# Two helices on a MaoC-like domain: a design walk-through

The target is a MaoC-like domain-containing protein from *Amylibacter*, and the binder is a 65-residue minibinder. Every structure below, and every effect on binding, was computed rather than measured; whether any of these designs really binds is unknown.

Target: MSAPKGYALSTLKDHIDHDFGSSEPMKITQHRINTFADATGDYQWIHTDVAKAKKYSPFGGTVAHGFLSLSFVAGAMASTGIVPKEAKGVLNYGVEGVRFLSPVLSGSEVTASFVLKDVVEKGKGQYLIHVDATVSVPGAEKPALVGTFLAMVMG

Starting binder: DIVDKAVEILRKIYKEAQKKIEDGDDLYRLFYLLFEAANAFINGDEKEIKKILKELEKVYEKLTR

Modelled complex:
């Protein structure tokens, strides 16, 4: 947990540009990819057909859906302490500038790192935070994903 | 076989592109082309595969200049 000392709803603005560090890693197993395919209906061979991907994939095997990497960010964000503990909840508000920069090979571990970039008070205990996120695979030339998450933190 | 050689070139291109292409849109376009080539290798006859292999060799040559 990388939250700074005194981090709270009332002090969010004091911590703009704070680097909350990296999440715990998650292994992106073939089972996890297949489960995401079941959930979304995206069964493209590059994600789910292990034998075909072993033979034909430019990436050396099956790869995670880009949106699986994006979906990982929400859970990872909670684990880094960027949402203050006193918050009653957090709702996803939006994403901006998301780019998928490299595929995530099945069996890789991913982490996400976060920087608080902006805080907008909405009134009635609500705070809109802008969080720059990066999803990484250790040792890779490029991150898997970069983008900005917009989350509504409920006080 | 010819499919194995064609896929080997795809993988070489992928690795070089990761190192050398800085622009995200250019990198994305290349990844799309590699994926489309793989689809063609799955479904195509030998003549189509040889044609695509020639194009991939040109791409790899430019990438490694």
């Amino acid at each position: 947990m990388s939250a700074p000392k005194g981090y709270a709803l009332s002090t969010l603005k004091d911590h703009i540009d704070h680097d909350f560090g990296s999440s715990e890693p998650m292994k992106i197993t073939q089972h996890r990819i297949n489960t995401f395919a079941d959930a979304t209906g995206d069964y493209q061979w590059i994600h789910t057909d292990v034998a075909k991907a072993k033979k034909y994939s430019p990436f050396g095997g099956t790869v995670a859906h880009g949106f699986l990497s994006l979906s990982f960010v929400a859970g990872a964000m909670a684990s880094t302490g960027i949402v203050p503990k006193e918050a009653k909840g957090v709702l996803n508000y939006g994403v901006e500038g998301v780019r998928f920069l490299s595929p995530v090979l099945s069996g890789s571990e991913v982490t996400a790192s976060f920087v608080l970039k902006d805080v907008v008070e909405k009134g009635k205990g609500q705070y809109l935070i802008h969080v720059d996120a990066t999803v990484s695979v250790p040792g890779a030339e490029k991150p898997a994903l970069v983008g900005t998450f917009l989350a509504m933190v409920m006080g | 076989d010819i499919v194995d050689k064609a896929v080997e070139i795809l993988r070489k291109i992928y690795k070089e592109a990761q190192k050398k292409i800085e622009d995200g849109d250019d990198l994305y376009r290349l990844f799309y082309l590699l994926f489309e080539a793989a689809n063609a290798f799955i479904n195509g006859d030998e003549k189509e595969i040889k044609k695509i292999l020639k194009e991939l060799e040109k791409v790899y040559e430019k990438l490694t200049r």

Two of the binder's helices and the loop between them carried the modelled interface. Around target Y56 sat the binder's V3, V7, F41 and I42. L10, R11 and L34 covered target P58, with R11's side chain also hydrogen-bonding to the backbone of target K54 and S57. F35, A38, N39 and I42 met target W45. Y14 lay against target F59 and P103, and F31 also touched P103. At the far end, Q18, K19, I21 and L27 met target E141 and K142.

Edits were made to the best design so far, called the template here.

## K19R + L34N

K19, on helix 1, lay along target E141, its positive charge near the acid. L34, on helix 2, rested on target P58. The edits kept the charge at 19 and put a polar amide at 34.

With K19R + L34N in place, binding to the target dropped, per the model, and the template stayed as it was. The variant's pose was too uncertain to read contacts from. Trading a greasy side chain for a polar one against proline is a plausible cost, but the two edits were not separated.

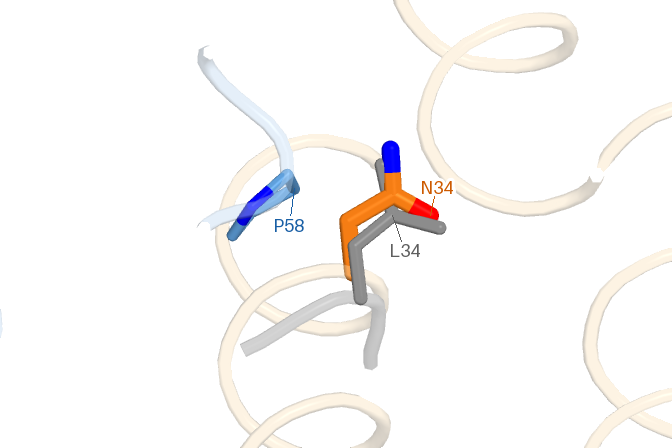
Close-up of L34N near target P58, with the old side chain in gray, the new one in orange and the target in blue. Here and below, any dashes link polar atoms that lie close in one sampled model; the text goes by what most predictions agree on, which may be fewer bonds.

## V7F + Y14L

Both residues are on helix 1. V7 sat against target Y56, and Y14 laid its ring on target F59 and P103. The edits enlarged the first side chain and removed the aromatic ring from the second.

Summary for V7F + Y14L: a large predicted setback, so the template was kept. No reliable contacts could be assigned to either new residue. Losing the tyrosine ring beside F59 and P103 may have hurt, though V7F could share the blame.

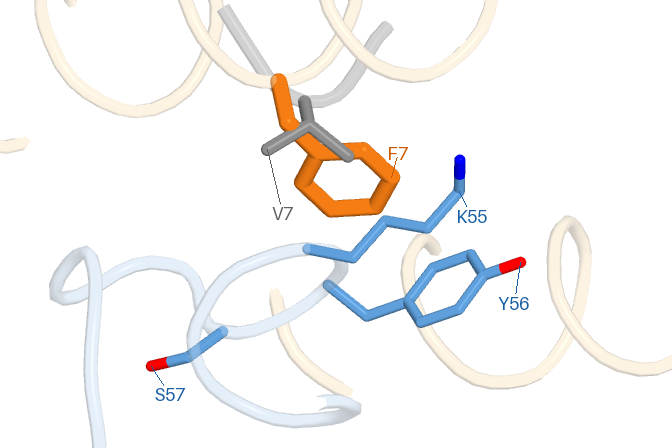
Close-up of V7F near target K55, Y56 and S57.

## R11H + A38L

R11 did two jobs on helix 1: its side chain hydrogen-bonded to the backbone of target K54 and S57, and it packed on target P58 and G60. A38, a small residue on helix 2, sat against target W45. The edits gave a shorter side chain at 11 and a bulkier one at 38.

Once R11H + A38L was considered, binding was expected to decrease sharply relative to the template, which did not change. The model settled on no trustworthy pose. Histidine is shorter than arginine and may not have replaced its reach, but the extra bulk at 38 is an equally open suspect.

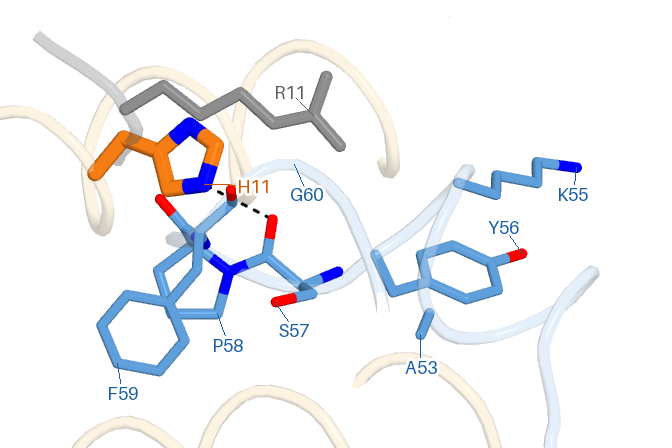
Close-up of R11H near target A53, K55, Y56, S57, P58, F59 and G60.

## F35E + F41H

These helix 2 phenylalanines covered different patches: F35 packed on target W45 and I46, F41 on target Y56. The edits made one acidic and the other a polar ring.

What F35E + F41H did to predicted binding, relative to the template, was reduce it by a wide margin. The template stood. With no dependable pose, the likeliest reading is that both edits put polarity where the target offers greasy surface; their shares are unknown.

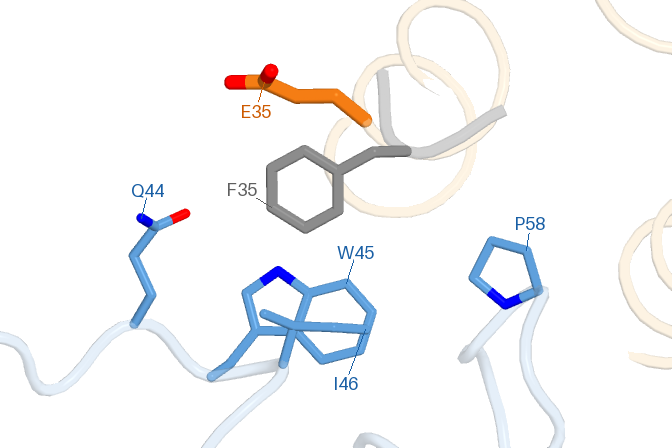
Close-up of F35E, laid onto the earlier design's pose, near target Q44, W45, I46 and P58.

## Y14E + Q18N

Y14 again faced target F59 and P103. One turn along helix 1, Q18 packed on target E141 while its backbone hydrogen-bonded to target K142. The edits brought in a negative charge at 14 and a shorter amide at 18.

The Y14E + Q18N substitutions were predicted to reduce affinity for the target greatly, and the template was retained. The new contacts could not be placed with confidence. An acid is a poor stand-in for an aromatic ring against phenylalanine and proline, which may explain part of the loss.

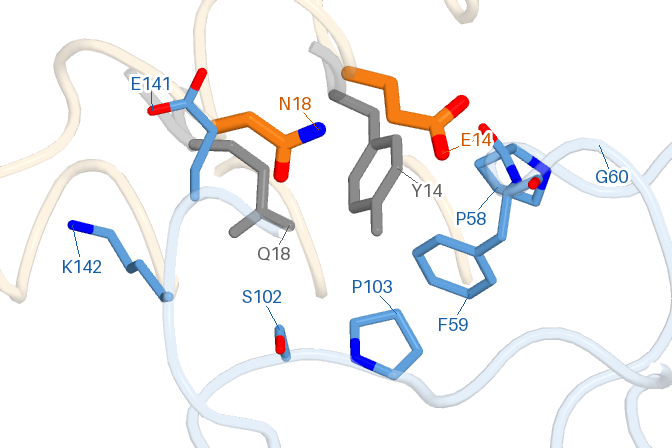
Close-up of Q18N and Y14E, laid onto the earlier design's pose, near target P58, F59, G60, S102, P103, E141 and K142.

## F31N + F41L

F31, on helix 2, touched target P103, and F41 packed on target Y56. The edits made 31 polar and swapped the ring at 41 for a smaller, still greasy side chain.

With F31N + F41L in place, binding to the target rose, per the model, and this design became the new template. N31 held no steady contact with the target, while L41 kept its place on Y56. Elsewhere, the binder's Q18 also packed on target K142, and its D23 formed a salt bridge with target R99 and touched target L101. That new charge pairing may have helped, but the gain cannot be assigned to either edit.

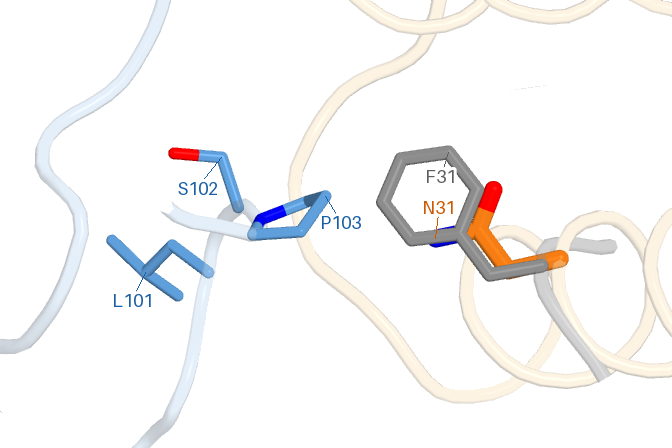
Close-up of F31N near target L101, S102 and P103.

## L10A + Y28F

L10 packed on target P58 from helix 1. On helix 2, Y28 lay against target R99 and F100, and its side chain hydrogen-bonded to the backbone of F100. The edits trimmed the first residue and removed the hydroxyl from the second.

Summary for L10A + Y28F: a neutral change, as predicted, and the template was not replaced. A10 only grazed P58, and F28 kept just a slight touch on F100. D23's contacts with R99 and L101 went too, as did Q18's packing on K142. So much contact lost at so little predicted cost is something the contacts do not explain.

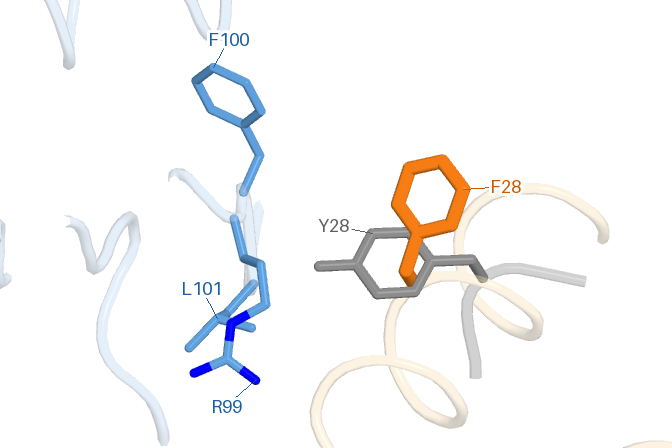
Close-up of Y28F near target R99, F100 and L101.

## R11W + E22Y

R11 still held the backbone of target K54 and S57 and covered P58 and G60. E22, in the loop, came only marginally near target K142. Both edits introduced large aromatic side chains.

Once R11W + E22Y was considered, binding was expected to fall far below the template, which carried on unchanged. No pose was firm enough to interpret. Tryptophan has bulk but not arginine's positive charge, a possible reason for the loss, with E22Y's part unresolved.

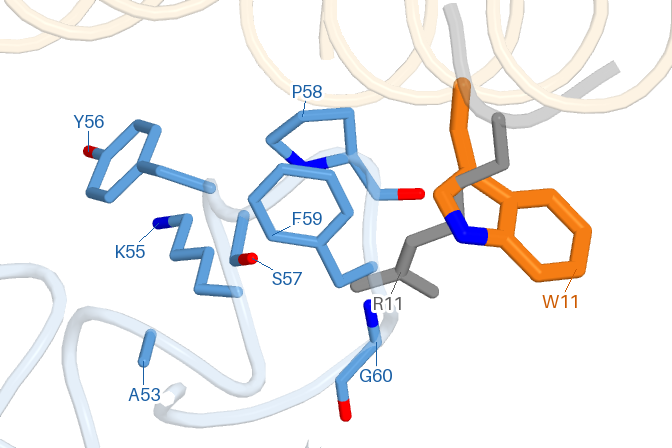
Close-up of R11W near target A53, K55, Y56, S57, P58, F59 and G60.

## Y14Q + A38V

Y14 packed on target F59 and P103; A38, in this template, touched target W45 and P58. The edits replaced the ring with an amide and made the alanine slightly larger.

What Y14Q + A38V did to predicted binding, relative to the template, was reduce it. The template remained in place. Q14 kept F59 but lost P103, while V38 held W45 and P58 and added Y56. Q18 shifted from target E141 and K142 towards L101 and S102, and D23 lost its salt bridge with R99. The missing ring at 14 is a reasonable suspect, since V38 lost no contacts of its own.

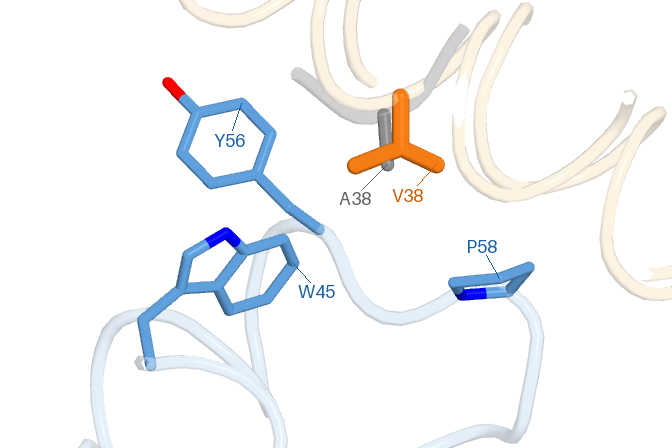
Close-up of A38V near target W45, Y56 and P58.

## E22L + L34F

E22 was barely in reach of target K142, and L34 packed on target P58. The edits removed a negative charge from the loop and put a bulky ring on helix 2.

The E22L + L34F substitutions were predicted to reduce affinity for the target greatly, so the template held. The model gave no clear view of the new contacts. Phenylalanine may be too large for the spot leucine filled, but losing the acid at 22 could also matter.

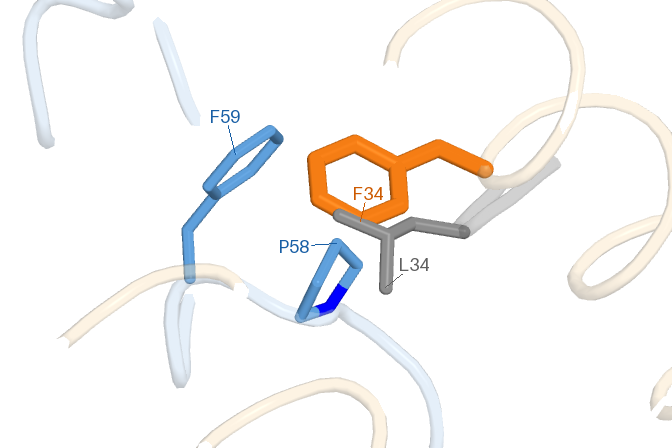
Close-up of L34F near target P58 and F59.

## K19Q + F35W

K19 lay along target E141, and F35 packed on target W45 and I46. The edits removed a positive charge and exchanged one aromatic side chain for a larger one.

With K19Q + F35W in place, binding to the target held steady, per the model, and the template was left alone. Q19 still packed on E141, and W35 kept I46 but not W45. D23's contacts with R99 and L101 disappeared. Keeping an aromatic side chain at 35 may be why the change was tolerated.

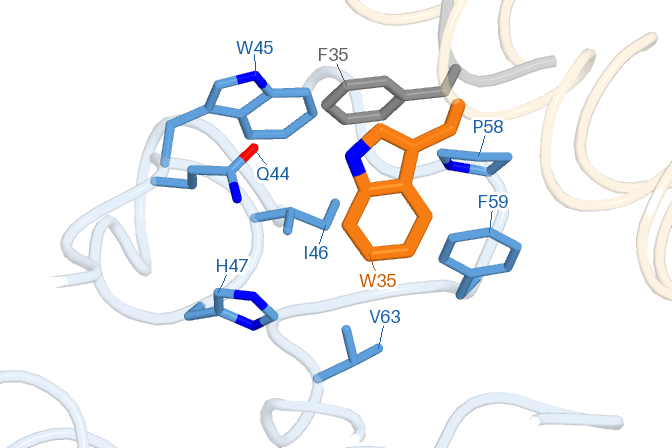
Close-up of F35W near target Q44, W45, I46, H47, P58, F59 and V63.

## D23Y + I42Y

D23, in the loop, paired with target R99 and touched L101. I42, on helix 2, packed on target W45, K52 and Y56. Both became tyrosine.

Summary for D23Y + I42Y: a predicted setback, with no change of template. Y23 still packed on R99 and L101, but without the salt bridge. Y42 gained a hydrogen bond to target D49 yet lost Y56, and L34 and F35 lost their contacts with P58 and W45. The larger side chain at 42 may have disturbed its greasy surroundings, though the lost charge at 23 is a rival explanation.

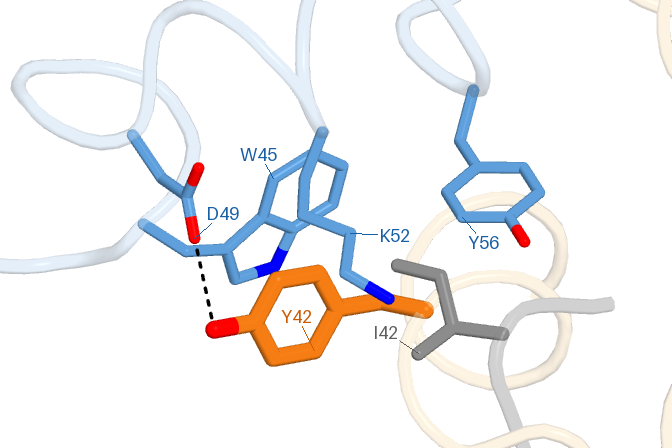
Close-up of I42Y near target W45, D49, K52 and Y56.

## I21L + L41H

I21, in the loop, hydrogen-bonded to target K142 through its backbone. L41 packed on target Y56. The edits made a same-sized greasy swap at 21 and a polar one at 41.

Once I21L + L41H was considered, binding was expected to decrease steeply relative to the template, which was kept. The pose was not reliable. As with F41H, a polar ring replaced a greasy side chain beside Y56, a likely liability, though not isolated here either.

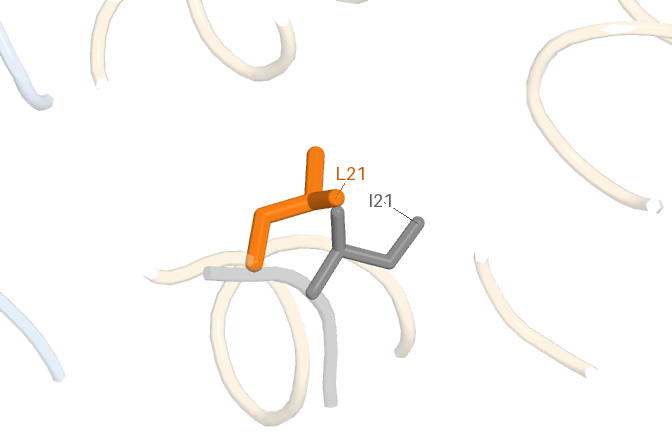
Close-up of I21L, with no target residue close enough to be drawn.

## K19H + I21L

K19 packed on target E141, and I21's backbone met target K142. The edits shortened the side chain at 19 and repeated the swap at 21.

What K19H + I21L did to predicted binding, relative to the template, was reduce it; the template continued. H19 made only a faint contact with E141, whereas L21 retained the backbone hydrogen bond. Q18 lost its packing on K142. Histidine's shorter reach may have weakened the contact with E141, but I21L cannot be cleared.

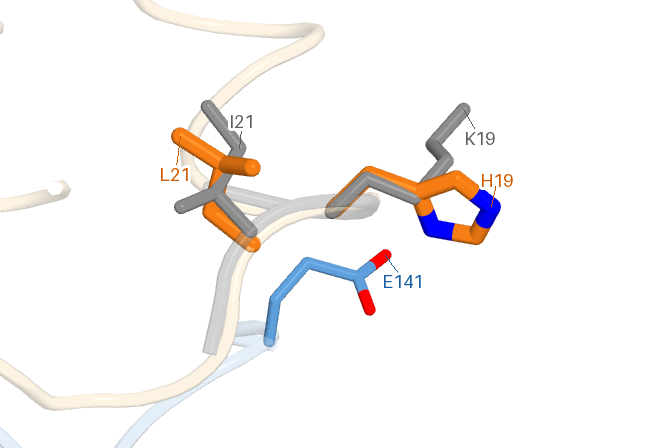
Close-up of K19H and I21L near target E141.

## R11V + Q18Y

R11 reached the backbone of target K54 and S57 and packed on P58 and G60. Q18 packed on target E141 and K142, with its backbone bonded to K142. The edits put a short greasy side chain at 11 and a large ring at 18.

The R11V + Q18Y substitutions were predicted to reduce affinity for the target greatly, leaving the template untouched. Neither new residue had a believable placement. Valine's side chain cannot hydrogen-bond, so R11's link to the target backbone had no replacement; Q18Y may have added to the damage.

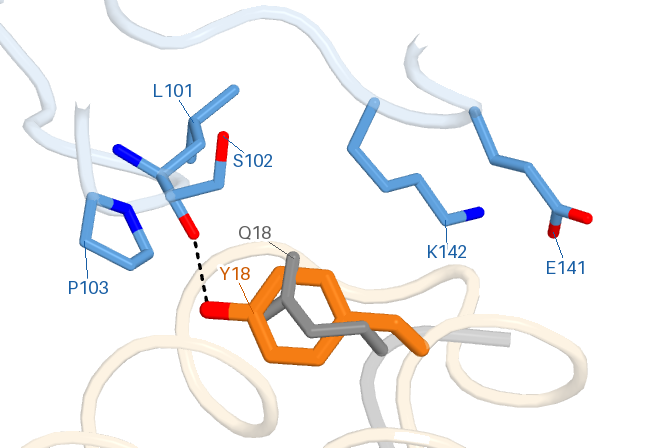
Close-up of Q18Y near target L101, S102, P103, E141 and K142.

## D4N + E22D

D4, on helix 1, had no steady contact with the target. E22 hovered at the edge of target K142. The edits neutralized one acid and shortened the other.

With D4N + E22D in place, binding to the target rose, per the model, and the pair was carried into a new template. N4 still made no steady contact, and D22 stayed at the margin of K142. The binder's D25 now paired with R99 in place of D23, which also left L101, and N31 packed on F59. Q18 no longer packed on K142. These mixed exchanges do not clearly explain the gain.

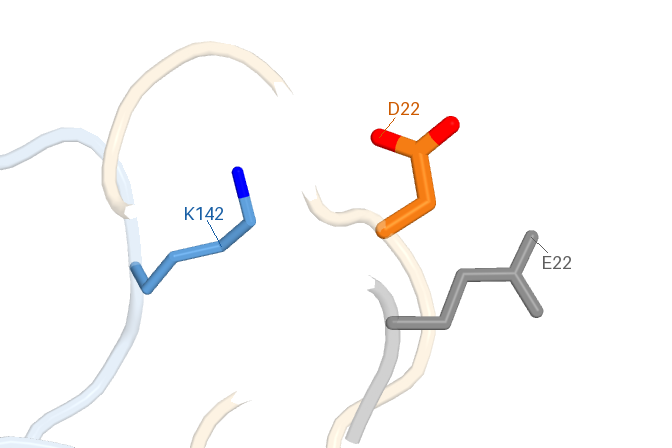
Close-up of E22D near target K142.

## V7T + Y14E

V7 packed on target Y56, and Y14 on target F59 and P103. The edits placed a hydroxyl at 7 and an acid at 14.

Summary for V7T + Y14E: a large predicted setback, and the template was retained. T7 kept Y56 and its side chain even hydrogen-bonded to the backbone of target K55. E14 held F59 but lost P103, N31 lost F59, and A38 lost P58. Replacing the aromatic ring with a charge is the more plausible cause, although V7T was never tested alone.

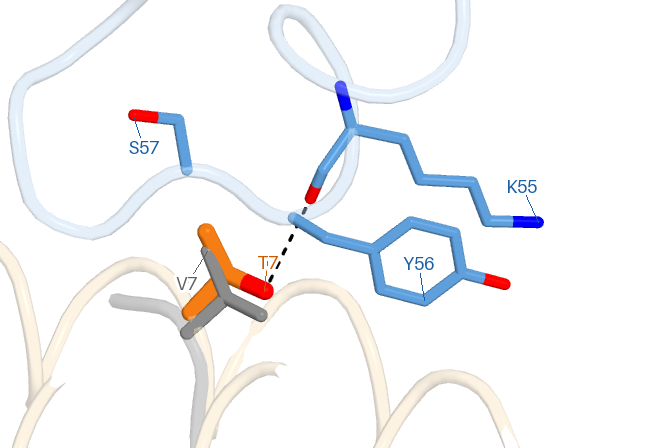
Close-up of V7T near target K55, Y56 and S57.

## L10A + I21V

L10 packed on target P58, and I21's backbone hydrogen-bonded to target K142. Both edits trimmed greasy side chains.

Once L10A + I21V was considered, binding was expected to increase relative to the template, and both edits were adopted. A10 only skimmed P58, V21 kept the backbone bond, and A38 lost its contact with P58. The contacts show no gain that would account for the result.

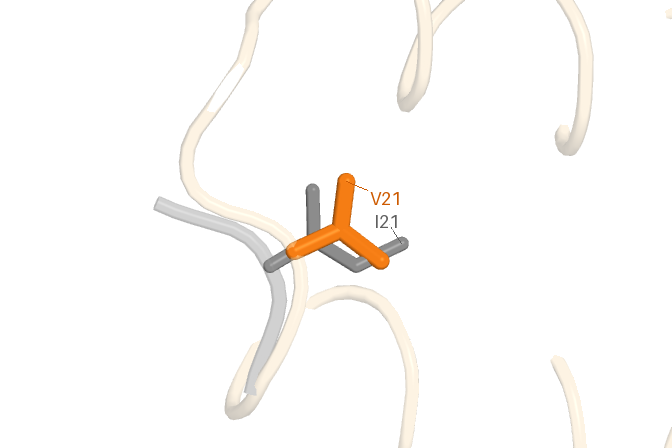
Close-up of I21V, with no target residue close enough to be drawn.

## The best design

This last design was the overall best, predicted to bind far better than the starting one. It carries D4N, L10A, I21V, E22D, F31N and F41L, and its modelled interface is confident.

Final binder: DIVNKAVEIARKIYKEAQKKVDDGDDLYRLNYLLFEAANALINGDEKEIKKILKELEKVYEKLTR

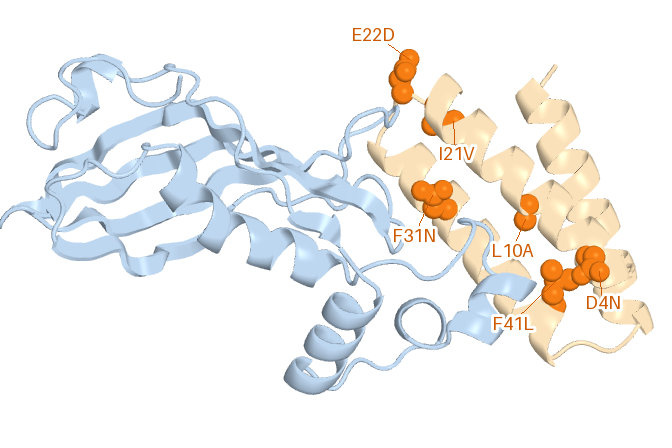
The whole final complex, with the target in pale blue, the binder in pale orange and the side chains that differ from the start as orange spheres.

## What this target wants from a binder

The predictions favor a greasy helix face over target W45, I46, Y56 and P58. Position 35 appears to want an aromatic side chain: tryptophan was tolerated, glutamate was not. Position 41 favors leucine, and both designs with histidine there fell far behind. Leucine remains the best choice seen at 34, since asparagine and phenylalanine both came with losses. Alanine at 38, valine at 7 and isoleucine at 42 also look worth keeping, on thinner evidence.

Two helix 1 residues stand out. Every design that replaced Y14 lost ground, which favors its aromatic ring against target F59 and P103. Every design that replaced R11 lost heavily, which favors a long, positively charged side chain able to reach the backbone of target K54 and S57. Partner edits were present each time, so these are strong hints rather than proof.

Near target E141 and K142, keep glutamine at 18. Lysine at 19 is a sound default, though glutamine was tolerated. In the loop, the predictions favor valine at 21 and a small acid at 22, and they warn against large greasy or aromatic residues at 22. Position 10 can be trimmed to alanine, and position 31 can be polar. Above all, avoid placing polar or charged groups against the greasy patch, and do not judge a design by its number of contacts alone: some predicted gains came while contacts were being lost.